# Mutating a minibinder against a Heligmosomoides polygyrus Sushi domain-containing protein

The target was a Sushi domain-containing protein from Heligmosomoides polygyrus.

Target sequence: MFSLPILLGSLTITSAYLAGCGPYILRNSTPFDTLKYSRQPEDGEYQHGTYVNLLCSSGPVVEGKDETACNNGEWLEPLGRCPHMCRVAVLWLKWHFRPDKVTPGQTKNELQAHLAQRVGKCYNSYSGKTDSITFTCRDGFWDPSVVCPQ

Starting binder: MDKELSKLAKLAIELLKKSKLSKEEKKDIYDLIKEIMKDDLNPEDKYKDFYQIFAIILEADGKKAPSEEIIKTIFKEQEKEVEGVIEYLKKKIK

Predicted starting complex, target first:
């Protein structure tokens, strides 16, 4: 007759500490991305309870949250992404804007951030008057999509 | 530059030549296409510029441009962002 010991150990959730997370990996990295962590990493890891913010030079985060937190080895929620910016020269095409006010070189690569607004002055050839339309940059698209009448 | 962007630029120029836009408007759009292709931005930023240019050209011919929602849906299928848009626009040109 003899008694066998029982297994132990694994139950030792030793959860005296919770697992850290690796650096957050953005699904679609862009030049506009900045990740800001609430704590410095230790050995390439962020401890449990660290939060990370996605800061975008292109405007407010879209398609998700701009903050998440490390929870025991996993980031709780996926971050969104930085929006696309809008090209001013495309907006000039919508305005049929021509002669009098284009500064050479300014329209080439000039970009506007997400949610930036521009008032377009649409010339009405019937009345000789200029109408105003407000355009908003929405993630790379000027809204509304309309073209000034001719 | 990405081969897909070159396809978009080529299609835009073809659409432009066939459009009812004035000679001056065609020149303005052609010059913008050239500047976009020279830009060092991400291809995805340029893709949205080209869609808006396509919409301008199509509207000049009395055709309905695709809604933003349709284009955004195509863009979410990453492998097919450019090719899908090209195929859709070729259909609308006819």
């Amino acid at each position: 007759m003899f008694s066998l010991p029982i297994l132990l150990g694994s139950l030792t959730i030793t959860s005296a500490y919770l697992a850290g997370c690796g650096p957050y990996i953005l699904r679609n990295s862009t030049p506009f991305d900045t990740l800001k962590y609430s704590r410095q990493p230790e050995d390439g890891e962020y401890q449990h309870g660290t939060y990370v913010n996605l800061l975008c030079s292109s405007g407010p985060v879209v398609e998700g949250k701009d903050e998440t937190a490390c929870n025991n080895g996993e980031w709780l929620e996926p971050l969104g992404r930085c929006p696309h910016m809008c090209r001013v020269a495309v907006l000039w095409l919508k305005w049929h804007f021509r002669p009098d006010k284009v500064t050479p070189g300014q329209t080439k690569n000039e970009l506007q951030a997400h949610l930036a607004q521009r008032v377009g002055k649409c010339y009405n050839s019937y009345s000789g008057k200029t109408d105003s339309i407000t355009f908003t940059c929405r993630d790379g698209f000027w809204d509304p999509s309309v073209v000034c009448p001719q | 530059m990405d081969k897909e962007l070159s396809k978009l630029a080529k299609l835009a120029i073809e659409l432009l030549k066939k459009s009812k836009l004035s000679k001056e408007e065609k020149k303005d759009i052609y010059d913008l296409i050239k500047e976009i292709m020279k830009d060092d931005l991400n291809p995805e930023d340029k893709y949205k510029d080209f869609y808006q240019i396509f919409a301008i050209i199509l509207e000049a011919d009395g055709k309905k441009a695709p809604s933003e929602e349709i284009i955004k849906t195509i863009f979410k299928e990453q492998e097919k962002e450019v090719e899908g848009v090209i195929e859709y626009l070729k259909k609308k040109i006819k």

Every structure and binding outcome here was predicted by computation, and none was measured.

## Design 1

L to T at position 32, K to Q at position 38 and K to R at position 48 on the binder: predicted binding went up from the start. In helix 2, T32 kept the target's A89 and L93 but lost V90, while position 38 stayed off the interface. In helix 3, R48 retained the lysine's packing against target H84, G140 and F141 and its hydrogen bond to the D139 backbone, but not its D139 salt bridge. These contacts did not explain the gain. All three mutations were carried forward.

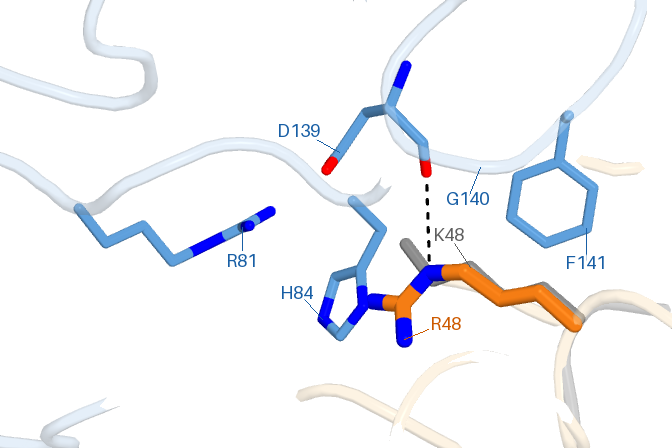
K to R at position 48, with the old side chain gray, the new one orange, and target R81, H84, D139, G140 and F141 blue. Here and below, any dashes link polar atoms that lie close in one sampled model; the text follows the consensus of the predictions, so the two can differ.

## Design 2

Applied together, A to M at position 9, D to K at position 28 and D to Q at position 45 were predicted to benefit binding. Q45 traded a hydrogen bond with target H84 for one with the M85 backbone, and binder E44 settled against H84. K28 only grazed target W92 and L93, and M9 had no lasting contact. Glutamine's longer reach may have helped, though its effect was not isolated. This became the best design so far.

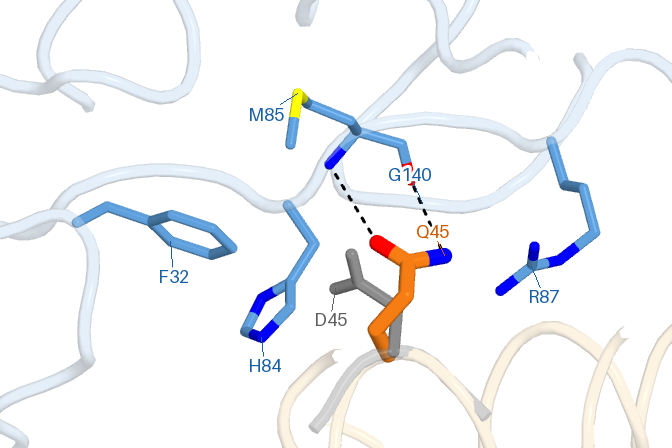
D to Q at position 45, beside target H84, M85 and R87.

## Design 3

With R to Y at position 48 and I to N at position 56 in place, the binder was predicted to underperform design 2. Y48 kept the arginine's packing but hydrogen-bonded to target H84 instead of the D139 backbone. I56 had rested against target L93 and W95, whereas N56 only skimmed the surface. Putting a polar amide on that hydrophobic patch was a plausible cost.

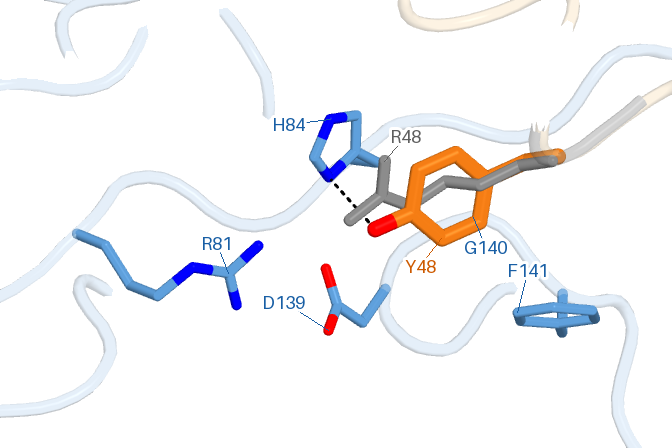
R to Y at position 48, among target H84, D139 and F141.

## Design 4

Carrying I to Y at position 36 and N to I at position 42, the binder was expected to attach less firmly than design 2. Y36 still lay against target R87 and also reached V90, while I42 kept the loop's contact with target P31. Binder T32, however, lost target A89, suggesting that the bulky ring disturbed the seating of helix 2.

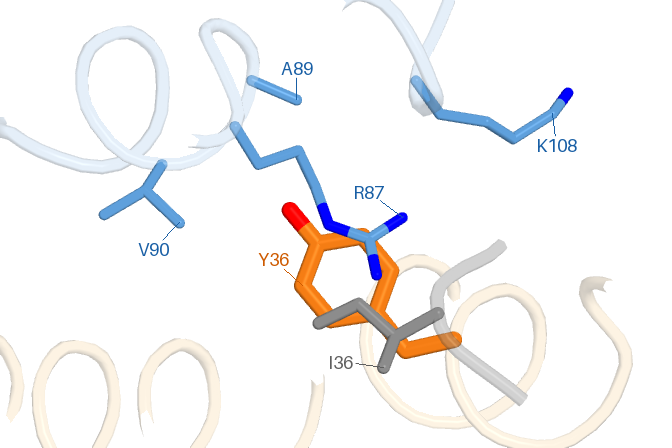
I to Y at position 36, near target R87, A89 and V90.

## Design 5

K to Y at position 28, Q to D at position 45 and Q to V at position 52 sent predicted binding far below the best design so far. The binder could not be placed reliably, so its new contacts were unknown. Position 52 was my main suspect: glutamine had packed against target V90 and F141 and hydrogen-bonded to the backbone of G140 and W142, bonds that a valine side chain cannot make.

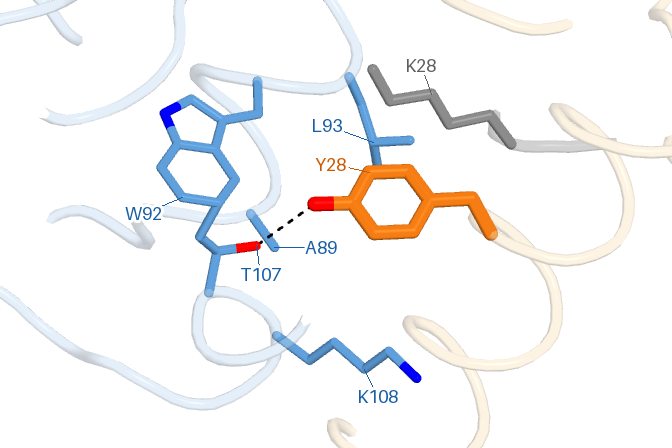
K to Y at position 28, shown with target A89, W92 and L93.

## Design 6

E to Y at position 35, I to Q at position 36 and N to Q at position 42 were together predicted to be detrimental to binding. The new residues still touched target K108, R87 and P31, respectively. However, neutral tyrosine could not keep the K108 salt bridge, and binder I53 came away from target L93. Weaker hydrophobic packing may have contributed.

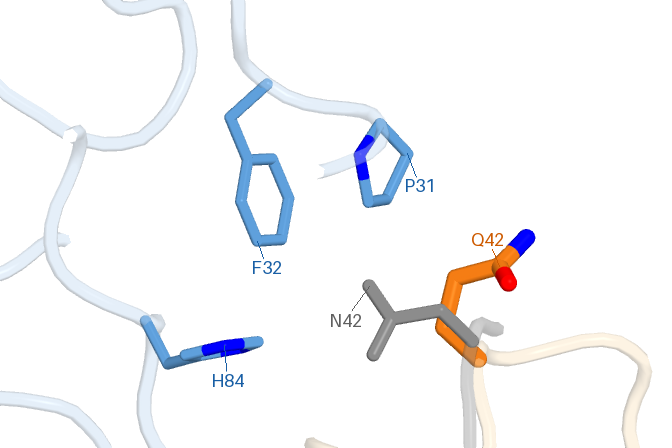
N to Q at position 42, beside target P31, F32 and H84.

## Design 7

With E to R at position 35, I to Y at position 36 and N to D at position 42, the modelled binder fell short of design 2. R35 replaced the salt bridge to target K108 with a glancing contact, as might be expected of like charges, and D42 let go of target P31. Y36 again reached target V90 while binder T32 lost target A89, echoing design 4.

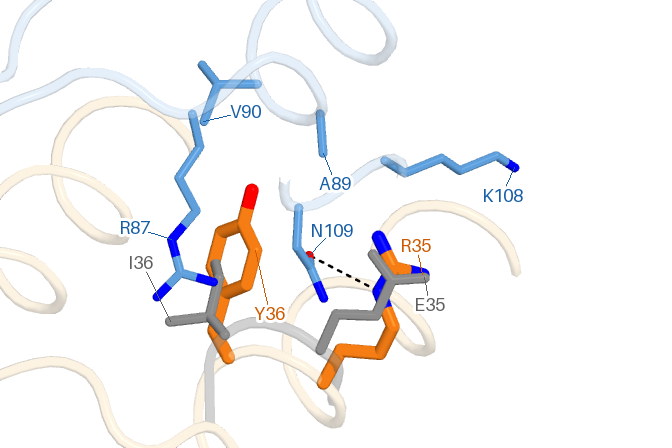
I to Y at position 36 and E to R at position 35, near target R87, V90 and K108.

## Design 8

Carrying E to D at position 35, Q to T at position 45 and R to K at position 48, the binder was expected to hold about as firmly as design 2, which stayed the best so far. D35 touched target K108 without the salt bridge and made a backbone hydrogen bond to N109. T45 bonded to target R87 instead of M85, and K48 regained the salt bridge to target D139. Gains and losses apparently balanced.

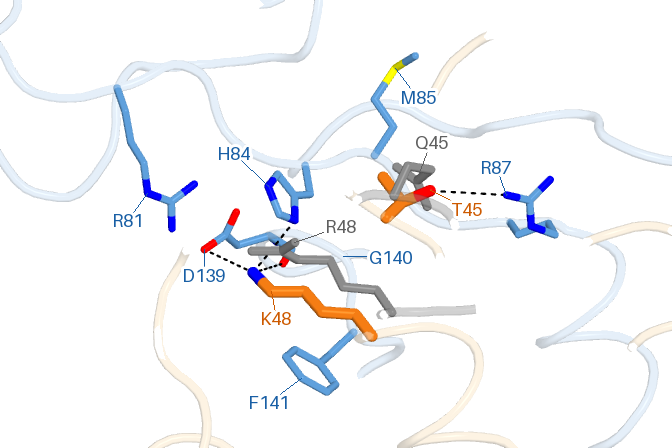
R to K at position 48 and Q to T at position 45, with target H84, M85, R87 and D139.

## Design 9

D to G at position 39, E to R at position 44 and A to L at position 60 left predicted binding about flat, and were not kept. G39 lost the salt bridge to target R87, but binder D40 formed one instead, possibly compensating. R44 stayed against target H84 and hydrogen-bonded to the S29 backbone. L60 gave up target W95 for only faint contacts.

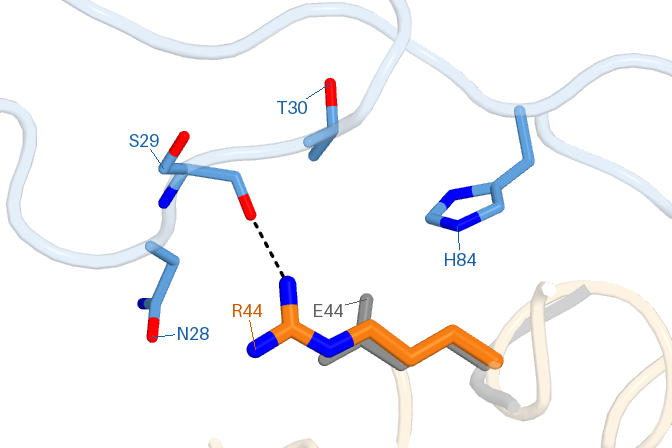
E to R at position 44, near target S29 and H84.

## Design 10

Applied to design 2, Q to A at position 45, D to I at position 49 and Y to D at position 51 were predicted to be severely detrimental. No trustworthy binding arrangement emerged. The old side chains had supplied a hydrogen bond to target M85, a salt bridge to R87 and packing against F141, respectively. Removing them together probably stripped helix 3 of too much support.

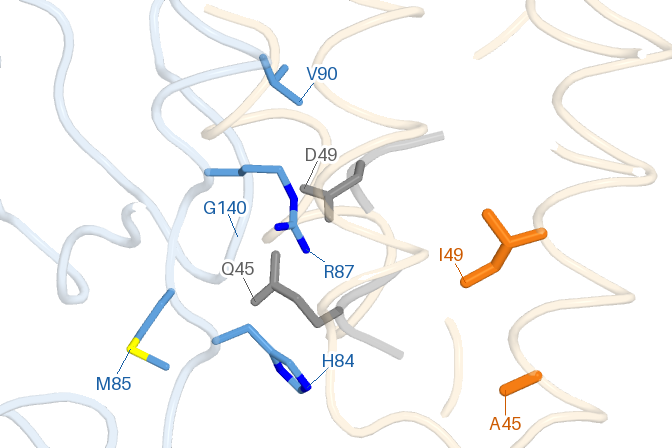
Q to A at position 45 and D to I at position 49, laid onto the earlier design's pose beside target M85, R87 and V90.

## Design 11

With L to I at position 41, Q to M at position 45 and R to M at position 48 in place, the binder was predicted to roughly match design 2, which was retained. I41 made only slight contact with target L111, but M45 packed there and against H84 and M85. M48 kept target G140 and F141. Both methionines gave up hydrogen bonds to the target backbone, suggesting that these bonds were replaceable.

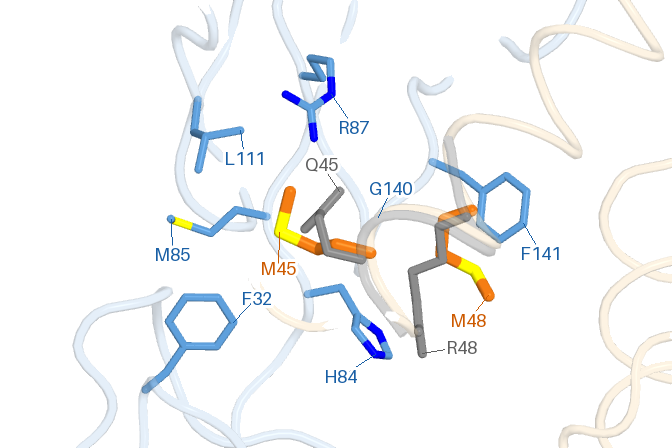
Q to M at position 45 and R to M at position 48, among target H84, M85, L111 and F141.

## Design 12

Carrying E to D at position 35, R to K at position 48 and K to E at position 92, the binder was expected to attach about as firmly as before. The shorter D35 lost its hold on target K108, while K48 again formed a salt bridge with target D139. E92, in helix 5, stayed off the interface. The K108 salt bridge thus looked dispensable here, and design 2 remained the best so far.

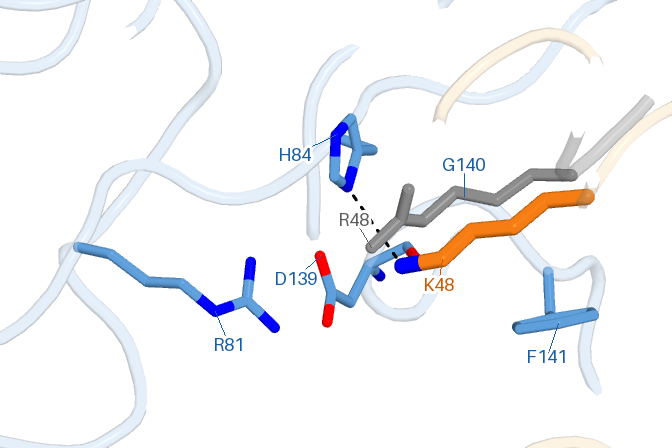
R to K at position 48, beside target R81, H84 and D139.

## Design 13

Y to N at position 51, Q to A at position 52 and A to P at position 60 took predicted binding down. N51 still touched target F141, but A52 lost that ring and the hydrogen bonds to the G140 and W142 backbone. P60, a residue that tends to disrupt helices, lost target W95. Binder E59 gained a salt bridge to target K94, apparently too little to compensate.

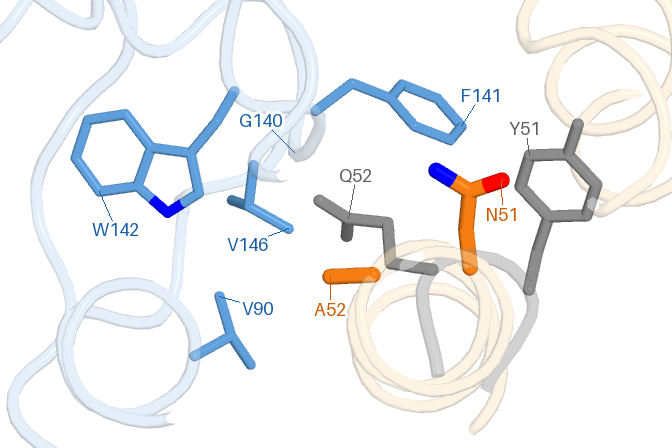
Q to A at position 52 and Y to N at position 51, with target G140, F141 and W142.

## Design 14

I to L at position 29, D to V at position 39 and R to K at position 48 were predicted to harm binding greatly. L29 kept target L93, and K48 made the same contacts as in designs 8 and 12. Suspicion therefore fell on V39, which lost the salt bridge to target R87. Unlike in design 9, binder D40 did not take over, perhaps because valine allowed the loop less freedom than glycine.

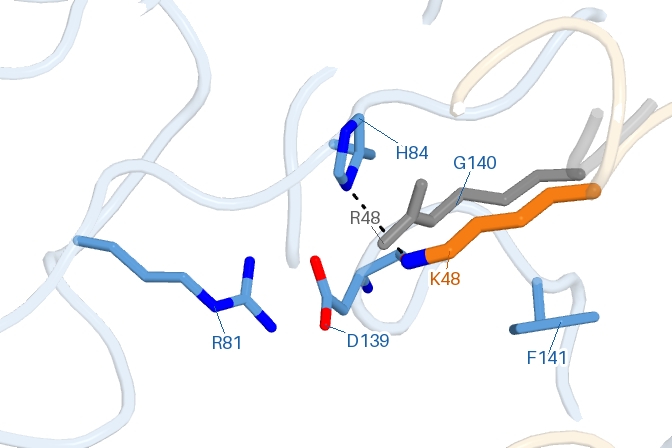
R to K at position 48, near target H84, D139 and F141.

## Design 15

With E to Y at position 25 and Y to M at position 51 in place, the binder was predicted to outperform design 2. There, E25 had lacked a steady partner, whereas Y25 hydrogen-bonded to the target's L93 backbone and leaned against Q150. M51 preserved packing against target F141, and binder E59 gained target V147. Tyrosine's ring and hydroxyl may have extended the grip of helix 2, and flexible methionine may have fitted F141 well, but neither was tested alone. Both were carried forward.

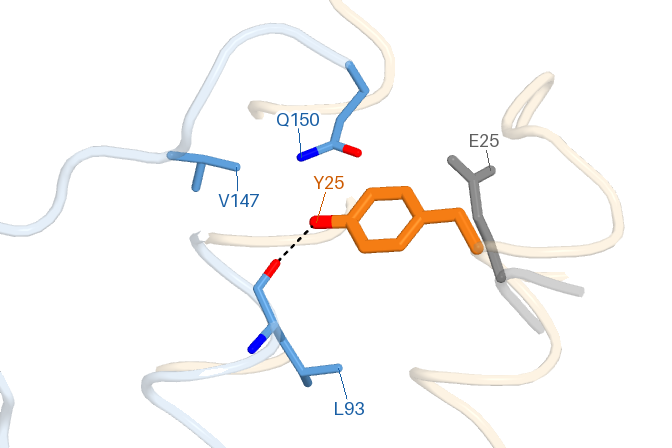
E to Y at position 25, beside target L93, V147 and Q150.

## Design 16

Carrying D to R at position 39, E to Y at position 44 and R to N at position 48, the binder was expected to attach far less firmly than design 15. R39 lost the salt bridge to target R87 and lay against N109, while binder L41 left target L111. Y44 added target P31, and the shorter N48 no longer bonded to target D139. Reversing the charge beside R87 seemed the likeliest cause.

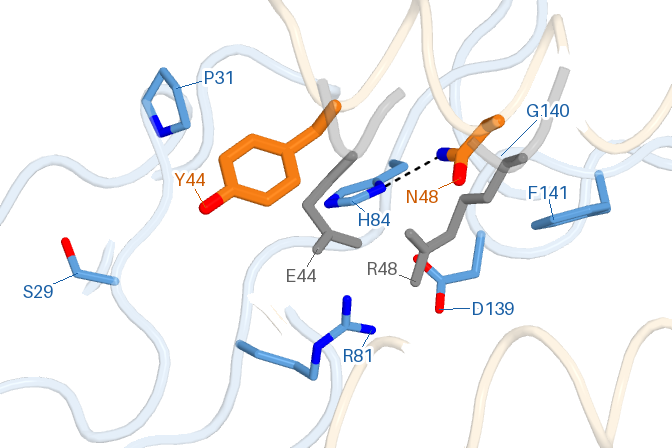
R to N at position 48 and E to Y at position 44, among target P31, H84, D139 and F141.

## Design 17

Y to S at position 25 and I to W at position 29 drove predicted binding far below the best design so far. S25 lost the tyrosine's contacts with target L93 and Q150. W29 still touched L93, but binder T32, E35 and M51 lost target A89, K108 and F141, respectively. Such scattered losses suggested that the large indole, the missing tyrosine or both had shifted the binder.

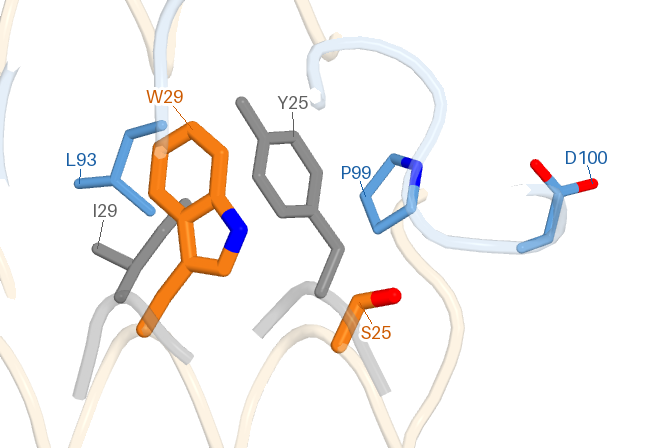
Y to S at position 25 and I to W at position 29, with the old binder laid onto the new pose near target L93, P99 and D100.

## The best design and what the target wanted

Design 15 was the best overall, with predicted binding far better than the start. It combined the mutations of designs 1, 2 and 15.

Final binder: MDKELSKLMKLAIELLKKSKLSKEYKKKIYDTIKEIMQDDLNPEQKYRDFMQIFAIILEADGKKAPSEEIIKTIFKEQEKEVEGVIEYLKKKIK

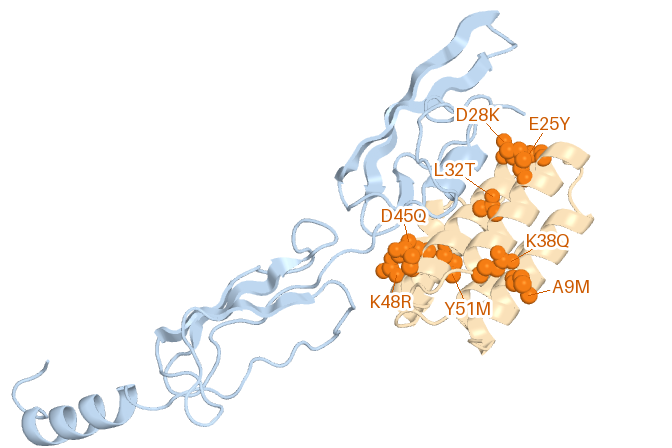
The whole final complex, with the target pale blue, the binder pale orange and side chains that differ from the start as orange spheres.

Since mutations always came in groups, the preferences at single positions remained inferences. On binder helix 3, the predictions favored glutamine at 52 for the backbone of target G140 and W142, and hydrophobic side chains at 51 and 56 for target F141 and L93. Target R87 appeared to want acidic partners, supplied by binder D49 and by D39 in the loop. On helix 2, they favored tyrosine at 25 and moderately sized side chains at 29, 32 and 36, lying along target L93, A89 and R87.

Other binder positions looked more forgiving: 35 accepted either acid, 45 accepted glutamine, threonine or methionine, and 48 accepted long, flexible arginine, lysine or methionine. The predictions argued against removing the acid at 39 without a substitute, shortening Q52, putting small polar residues at 51 or 56, and crowding 29 or 36 with large aromatic rings.